# Tuning a minibinder against a bacterial glutathione peroxidase

The target is a bacterial glutathione peroxidase, from an enzyme family that reduces peroxides.

Target sequence: MSIYEIIVQKQDGTDQSMSDFQGQVLLVVNTAPGCGLAPQYKELQELYDIYKDKGFVVLDFPCNQFLNQAPGSDEEINQTCSLTYGTSFPRFAKIEVNGAGASPLYRYLKKEKSTLLGGRIEWNFTKFLVDRQGRVVKRYLPTTSPLKLKEDIELYLEK

Starting minibinder, 84 residues: QEEFELDEDEIEMIKFFAKQMNKENAIEQMKQWMEEVEEDDDDDDDDEEIFKFFLKELDEGDPLEAFMKFLKLIAKLEKKKKKQ

Structure prediction before any mutation:
Amino acid sequence: MSIYEIIVQKQDGTDQSMSDFQGQVLLVVNTAPGCGLAPQYKELQELYDIYKDKGFVVLDFPCNQFLNQAPGSDEEINQTCSLTYGTSFPRFAKIEVNGAGASPLYRYLKKEKSTLLGGRIEWNFTKFLVDRQGRVVKRYLPTTSPLKLKEDIELYLEK
Amino acid sequence: QEEFELDEDEIEMIKFFAKQMNKENAIEQMKQWMEEVEEDDDDDDDDEEIFKFFLKELDEGDPLEAFMKFLKLIAKLEKKKKKQ
């Protein structure tokens, strides 16, 4: 199975194929604006601003599974993320990342890379790096600062 | 007996988890994480027994300490699986 065969849901309820991102380096992140790690939104935006013209994109998947820190509608989440953190990278419909209801994307990502708790998503702001061919090349713990990923992003942008 | 070491980033993550939790939240989060174990597992008295053990530790002891013990045990078991 390829990541590009996976369908995700946009916030307007319509489907989007991951194949739309073919050829780009992707940073896939489950997020929550109410989390103590929410300052990472600004770091993610900084990465996006630096690298977007070189074929890099941040894919933001809000998730309420960790202490209910992404409550409310997708519209309310967008207002918080845009107004408070100034994010402009693509944001998708809220999903689950663990359990029987986990998004097909996250079932795929977890099988490809594991960290502290095996495949399980540990918390808000777990990060997966995907190369230009759709291969999951690295996974980062929630507490890893996005700005520490610059060398890895640059490496995979050059491939 | 701790045969597999956790690195600094992993220890920091566990400490961050500990700061986020009270007793009820820890129980709910443990349940969520344990739900992931079902696909390739044996017929798993081990997983259920681990969960029951840490519920007991949460009730009888310091909830934070019990939660940290749970995370450390799971992390070690996952490192052991990866090494094999």

The site consists mostly of loops, where the target presents greasy Leu116, Leu117 and Trp123 alongside charged Arg120 and Glu122. All structures and binding effects here are computed estimates, untested by experiment.

Each variant adds mutations to the incumbent, the best binder so far. Mutated residues always belong to the binder.

## Variant 1: p.Gln20Glu + p.Gln29Tyr

Gln20 in helix 1 and Gln29 in helix 2 both touch target Trp123, and Gln29 also meets Phe66. Predicted affinity is higher than the starting design's, making this the incumbent.

Glu20 has no steady contact. Tyr29 lies against target Arg120 and Trp123, hydrogen-bonding to Arg120 and the Glu122 backbone. A ring with a polar tip plausibly suits this mixed surface, though neither mutation is tested alone.

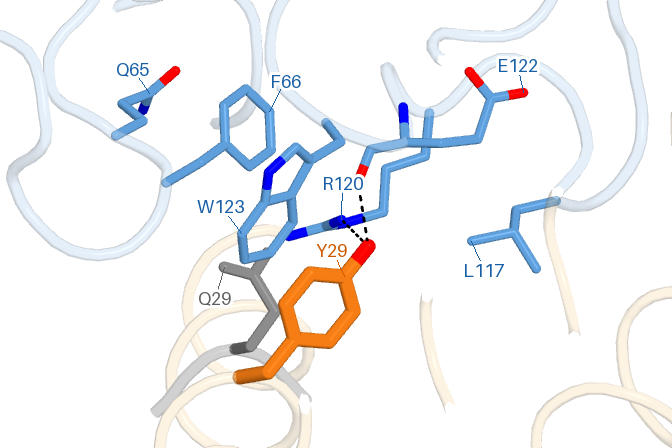
The p.Gln29Tyr mutation near target Arg120, Glu122 and Trp123, with the old side chain gray, the new one orange and target residues blue. The close-ups each come from a single predicted structure, whose polar contacts are dashed; only those that persist from model to model count as bonds in the text.

## Variant 2: p.Phe17Trp + p.Gln32Asn

Phe17 in helix 1 rests against target Glu122 and Trp123, while Gln32 in helix 2 grazes Gln65. The pair is predicted to be detrimental to binding.

Trp17 additionally reaches target Leu116 and Leu117, and Asn32 still only skims Gln65. The larger ring may crowd the site, but the contacts don't explain the decline.

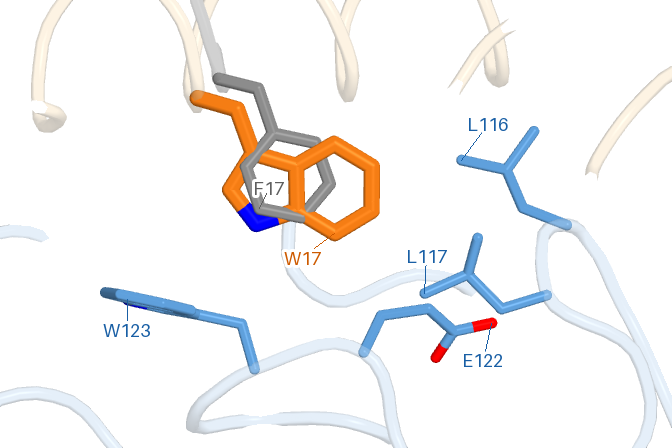
Position 17 in p.Phe17Trp, with target Leu116, Leu117, Glu122 and Trp123.

## Variant 3: p.Phe17Ile + p.Lys82Leu

Phe17 touches target Glu122 and Trp123, and Lys82 in helix 4 hydrogen-bonds to Ser114. According to the model, this mutant should bind about as well as the incumbent.

Ile17 keeps both partners, while Leu82 lets go. Neither the ring nor the Ser114 bonds appear essential.

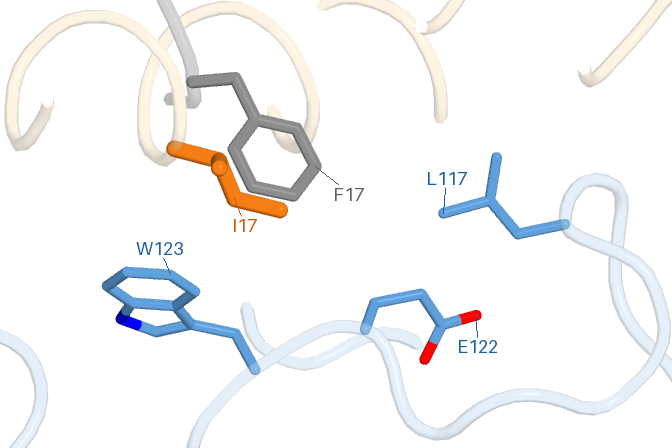
The p.Phe17Ile swap beside target Glu122 and Trp123.

## Variant 4: p.Glu36Arg + p.Glu78Asp

Glu36 in helix 2 touches target Asn98 and Gly99 and forms a salt bridge with Arg120. Glu78 in helix 4 lies along Leu117 and Gly118. In silico, affinity declines sharply.

No reliable binding arrangement emerges. Arg36 may repel target Arg120, and the shorter Asp78 may cover Leu117 poorly.

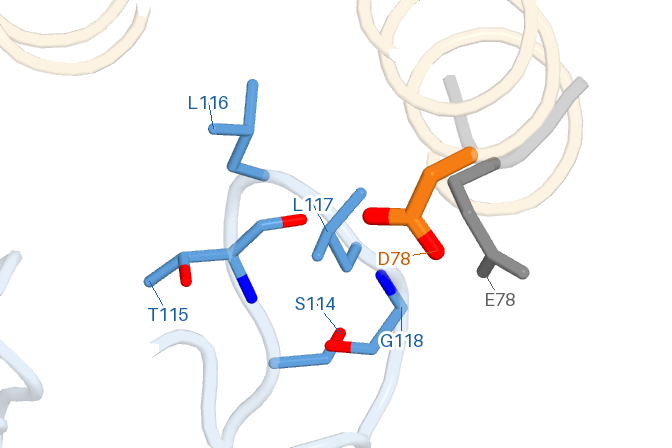
Position 78 in p.Glu78Asp, by target Leu117 and Gly118.

## Variant 5: p.Glu36Asn + p.Ile74Phe

Glu36 pairs with target Arg120, and Ile74 in helix 4 touches Leu117. Predicted affinity is essentially the incumbent's.

Asn36 stays against target Asn98 and Gly99 without the salt bridge, and Phe74 keeps Leu117. Removing the charge at 36 seems tolerable here.

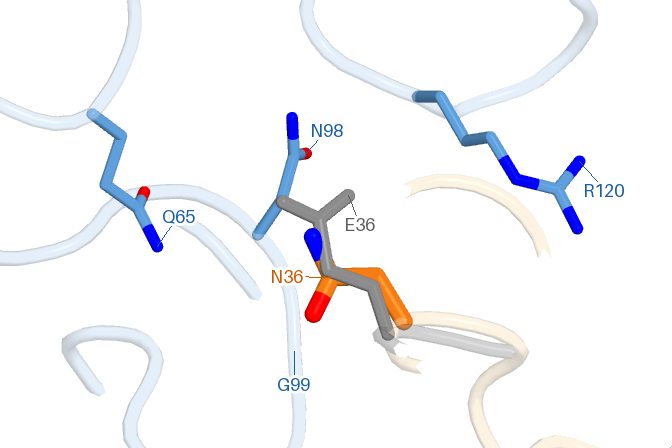
The p.Glu36Asn swap near target Asn98, Gly99 and Arg120.

## Variant 6: p.Met13Phe + p.Glu78Val

Met13 in helix 1 spans target Leu116, Leu141, Pro142 and Thr143, while Glu78 meets Leu117 and Gly118. For modeled binding, the pair is neutral.

Phe13 trades target Thr143 for Glu122 and Trp123, as binder Phe17 loses Glu122. Val78 keeps the same neighbors, suggesting that its position needs no acid.

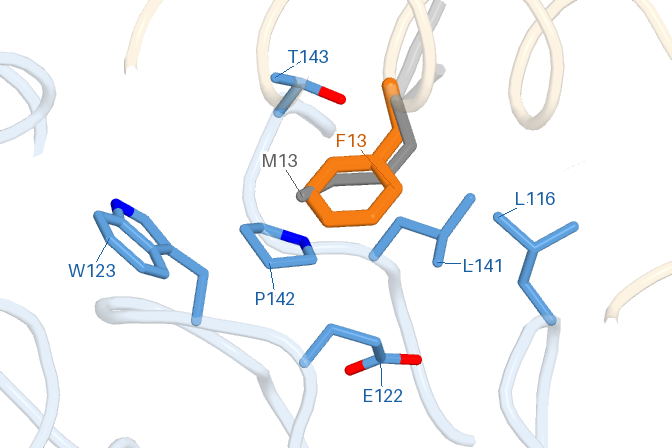
Position 13 in p.Met13Phe, among target Leu116, Trp123 and Pro142.

## Variant 7: p.Met13Phe + p.Asp40Met

Met13 again starts against target Leu116 and Leu141 through Thr143. Asp40, in a loop, has no steady partner. The mutant is expected to bind much as the incumbent does.

Phe13 meets target Glu122, Trp123 and Pro142, and Met40 stays unengaged. The ring seems to redistribute contacts without improving them.

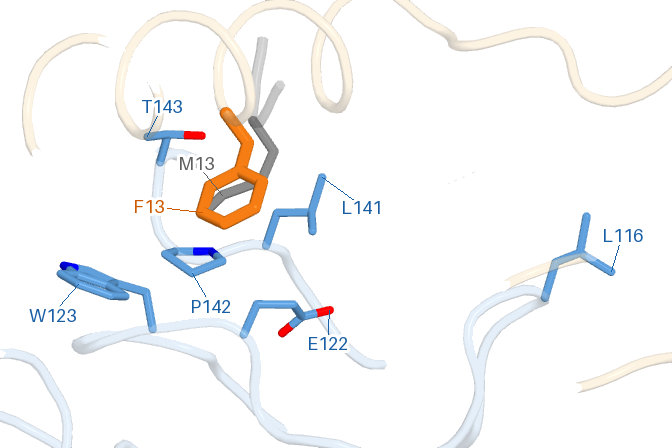
The p.Met13Phe swap facing target Glu122, Trp123 and Pro142.

## Variant 8: p.Phe16Asp + p.Glu78Arg

Phe16 in helix 1 nestles among target Leu37, Trp123 and Thr143, and Glu78 borders Leu117 and Gly118. Computed affinity falls far below the incumbent's.

The model cannot place this binder with confidence. Putting an acid in Phe16's largely nonpolar niche is probably costly, though Arg78 may contribute.

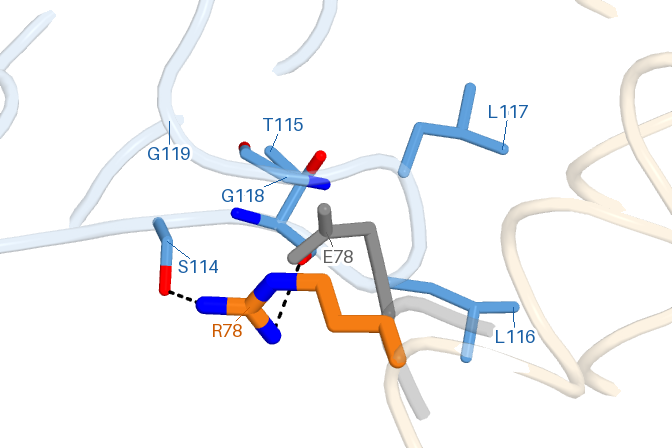
Position 78 in p.Glu78Arg, along target Leu116, Leu117 and Gly118.

## Variant 9: p.Leu6Glu + p.Tyr29Phe

Leu6, in a loop, brushes target Leu116. Tyr29 touches Trp123 and hydrogen-bonds to Arg120 and the Glu122 backbone. Predicted affinity is much lower.

The complex becomes uncertain. Phe29 lacks the hydroxyl behind those bonds, a plausible cause, but a charge at 6 could also disturb the binder.

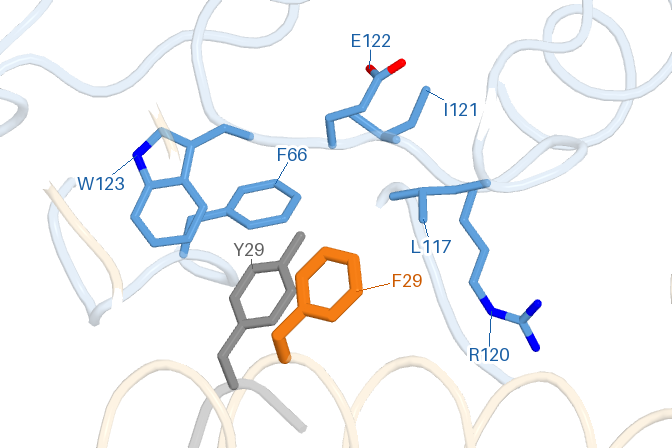
The p.Tyr29Phe swap near target Arg120, Glu122 and Trp123.

## Variant 10: p.Ile14Thr + p.Lys82His

Ile14 in helix 1 touches target Leu116, and Lys82 bonds to Ser114's side chain and backbone. The pair is detrimental to predicted binding.

Thr14 loses its contact, while His82 keeps the side-chain bond. Since variant 3 tolerates losing Ser114 altogether, the smaller, more polar Thr14 is the likelier cause.

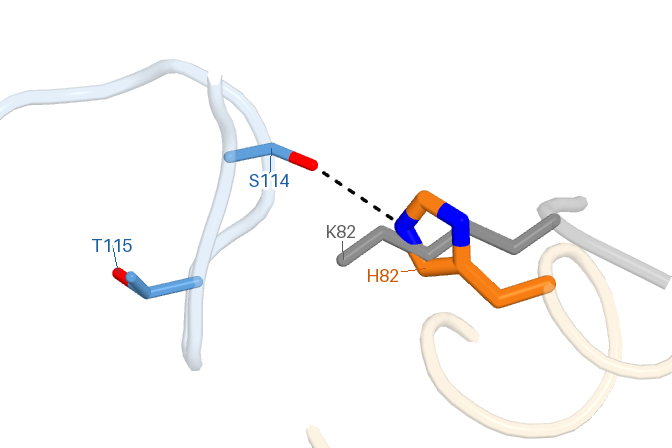
Position 82 in p.Lys82His, beside target Ser114 and Thr115.

## Variant 11: p.Asp9Val + p.Glu12Gln

In helix 1, Asp9 skims target Leu141, Thr143 and Thr144, and Glu12 touches Thr143. By the model's estimate, this mutant should bind far less avidly than the incumbent.

No trustworthy pose results. Both acids are gone, but their modest contacts don't explain so large a drop.

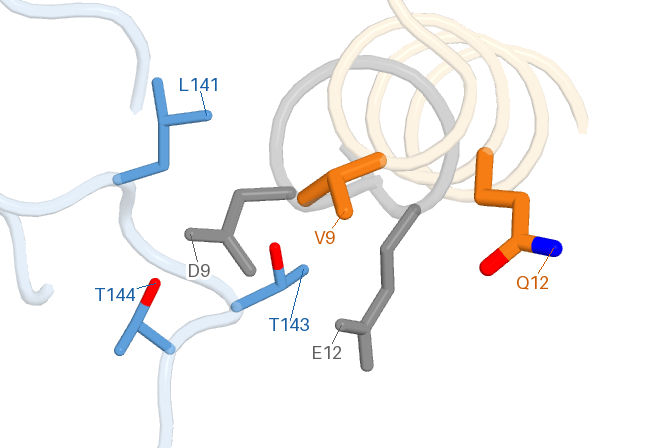
The p.Asp9Val + p.Glu12Gln variant overlaid on the earlier design's pose, by target Leu141, Thr143 and Thr144.

## Variant 12: p.Asn25Glu + p.Gln32Glu

In helix 2, Asn25 touches target Leu67 and Gln32 grazes Gln65. In silico, affinity improves, and this variant becomes the incumbent.

Glu25 keeps target Leu67, while Glu32 forms a salt bridge with Arg120. Charge pairing may help, though Glu25 could share the credit.

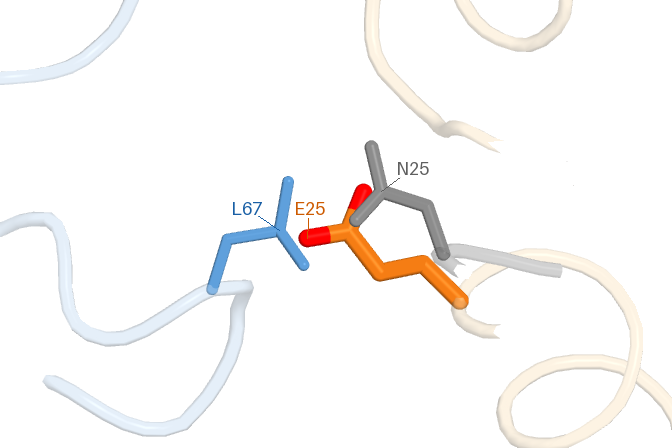
The p.Asn25Glu swap next to target Leu67.

## Variant 13: p.Glu20Leu + p.Glu78Ile

In the new incumbent, Glu20 touches target Trp123 and hydrogen-bonds to Gln69. Glu78 still meets Leu117 and Gly118. Predicted affinity is far lower.

Leu20 keeps Trp123 but cannot make the hydrogen bond, and Ile78 loses Gly118. With the similar valine tolerated at 78 earlier, suspicion leans toward Leu20.

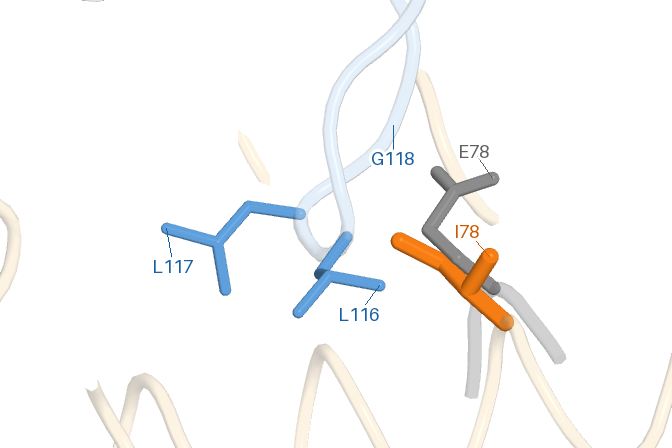
Position 78 in p.Glu78Ile, with target Leu116, Leu117 and Gly118.

## Variant 14: p.Glu10Asp + p.Leu71Arg

Glu10 in helix 1 touches target Leu141, and Leu71 in helix 4 touches Leu117. The pair is computed to be detrimental to binding.

The shorter Asp10 only just reaches Leu141. Arg71 still meets Leu117, but brings a charge to a greasy contact, which is probably unfavorable.

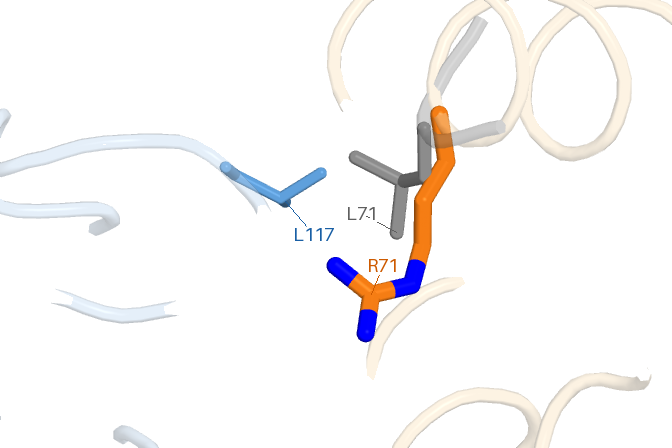
The p.Leu71Arg swap beside target Leu117.

## Variant 15: p.Glu10Ile + p.Phe17Tyr

Glu10 rests against target Leu141, and Phe17 against Trp123. The mutant is expected to bind about as avidly as the incumbent.

Ile10 brushes target Leu117 and Leu141. Tyr17 keeps Trp123 and adds a hydrogen bond to the Glu122 backbone, while binder Glu32 loses its salt bridge. Gains and losses may cancel.

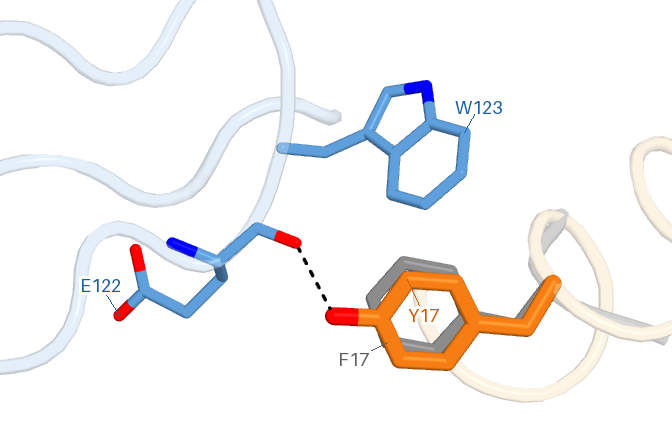
Position 17 in p.Phe17Tyr, with target Glu122 and Trp123.

## Variant 16: p.Glu49Lys + p.Glu78Tyr

Glu49 in helix 3 has no steady target contact, and Glu78 lies along target Leu117 and Gly118. Computed affinity rises, so this pair is carried forward.

Lys49 remains unengaged, while Tyr78 extends its reach to target Leu116. A broad ring covering both leucines is the likely benefit, although an indirect effect of Lys49 is possible.

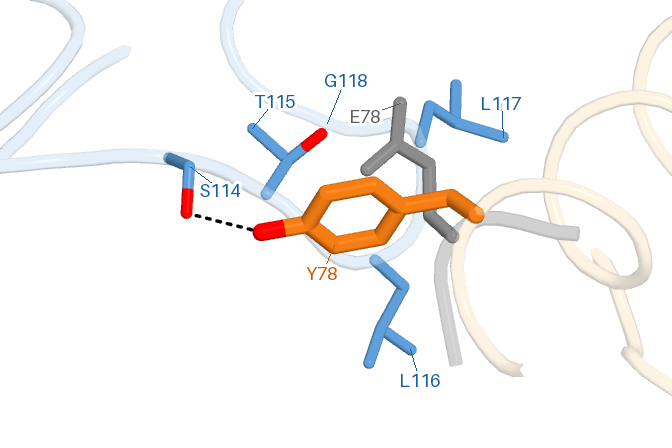
The p.Glu78Tyr swap by target Leu116, Leu117 and Gly118.

## Variant 17: p.Glu36Asp + p.Asp40Glu

Glu36 forms a salt bridge with target Arg120, and Asp40 has no regular partner. Predicted affinity matches the incumbent's.

Asp36 preserves the bridge and Glu40 stays free, so either acid length appears to serve.

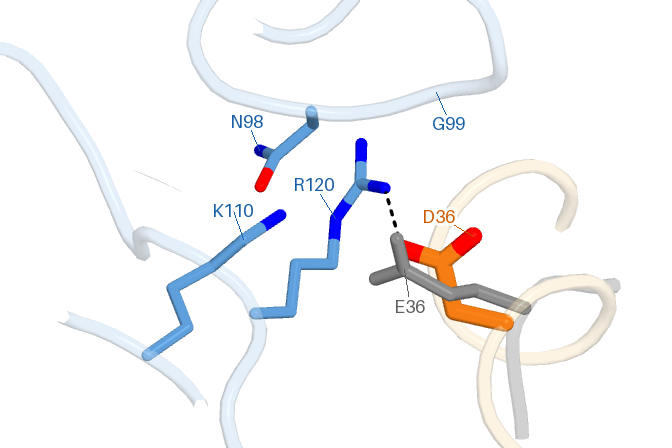
Position 36 in p.Glu36Asp, near target Asn98, Lys110 and Arg120.

## Variant 18: p.Phe4Ala + p.Ile14Leu

Phe4, in a loop, touches target Leu117, while Ile14 now has no steady target contact. The pair is detrimental to modeled binding.

Neither replacement engages the target, and binder Phe16 and Glu20 lose their hold on target Gly36. Removing the ring probably uncovers part of Leu117, though Leu14 might also shift helix 1.

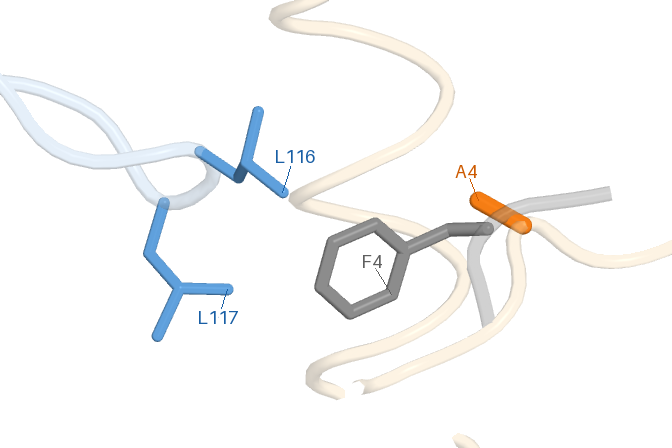
The p.Phe4Ala swap near target Leu116 and Leu117.

## What this target wants

The best design overall is variant 16, carrying p.Gln20Glu + p.Asn25Glu + p.Gln29Tyr + p.Gln32Glu + p.Glu49Lys + p.Glu78Tyr. Its interface is modeled with confidence, and its predicted binding is far better than the starting design's.

Final sequence: QEEFELDEDEIEMIKFFAKEMNKEEAIEYMKEWMEEVEEDDDDDDDDEKIFKFFLKELDEGDPLEAFMKFLKLIAKLYKKKKKQ

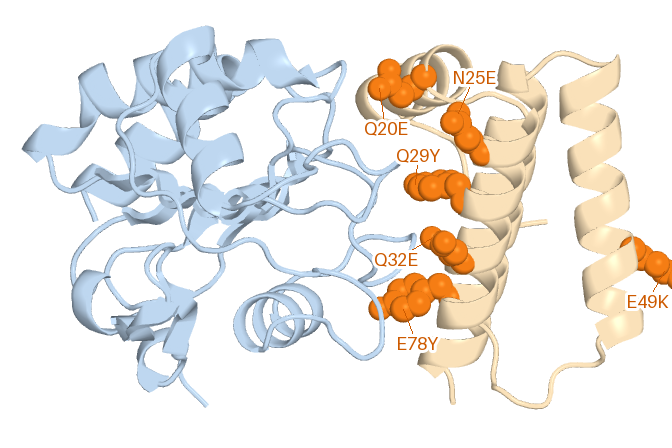
The final complex, with the target pale blue, the binder pale orange and side chains that differ from the start as orange spheres.

The predictions favor nonpolar cover in two places. Binder Phe4, Trp33, Leu71, Ile74 and Tyr78 surround target Leu117, with Tyr78 also reaching Leu116. Binder Phe16, Phe17, Met21 and Tyr29 gather around target Trp123, with Met13 nearby against Pro142. Positions 13 and 74 accept phenylalanine, and 17 accepts isoleucine or tyrosine.

Among polar contacts, they favor tyrosine at 29 for the target's Glu122 backbone, glutamate at 20 for target Gln69 and the Gly36 backbone, and acids at 32 and 36 facing target Arg120, although asparagine is tolerated at 36.

They disfavor designs with arginine at 36, 71 or 78, aspartate at 16 or 78, glutamate at 6, tryptophan at 17 or leucine at 20. The same goes for stripping Phe4's ring, Tyr29's hydroxyl or the acids at 9 and 12, or replacing Ile14 with threonine or leucine. Because every mutation comes paired with another, each of these single-position preferences remains an inference.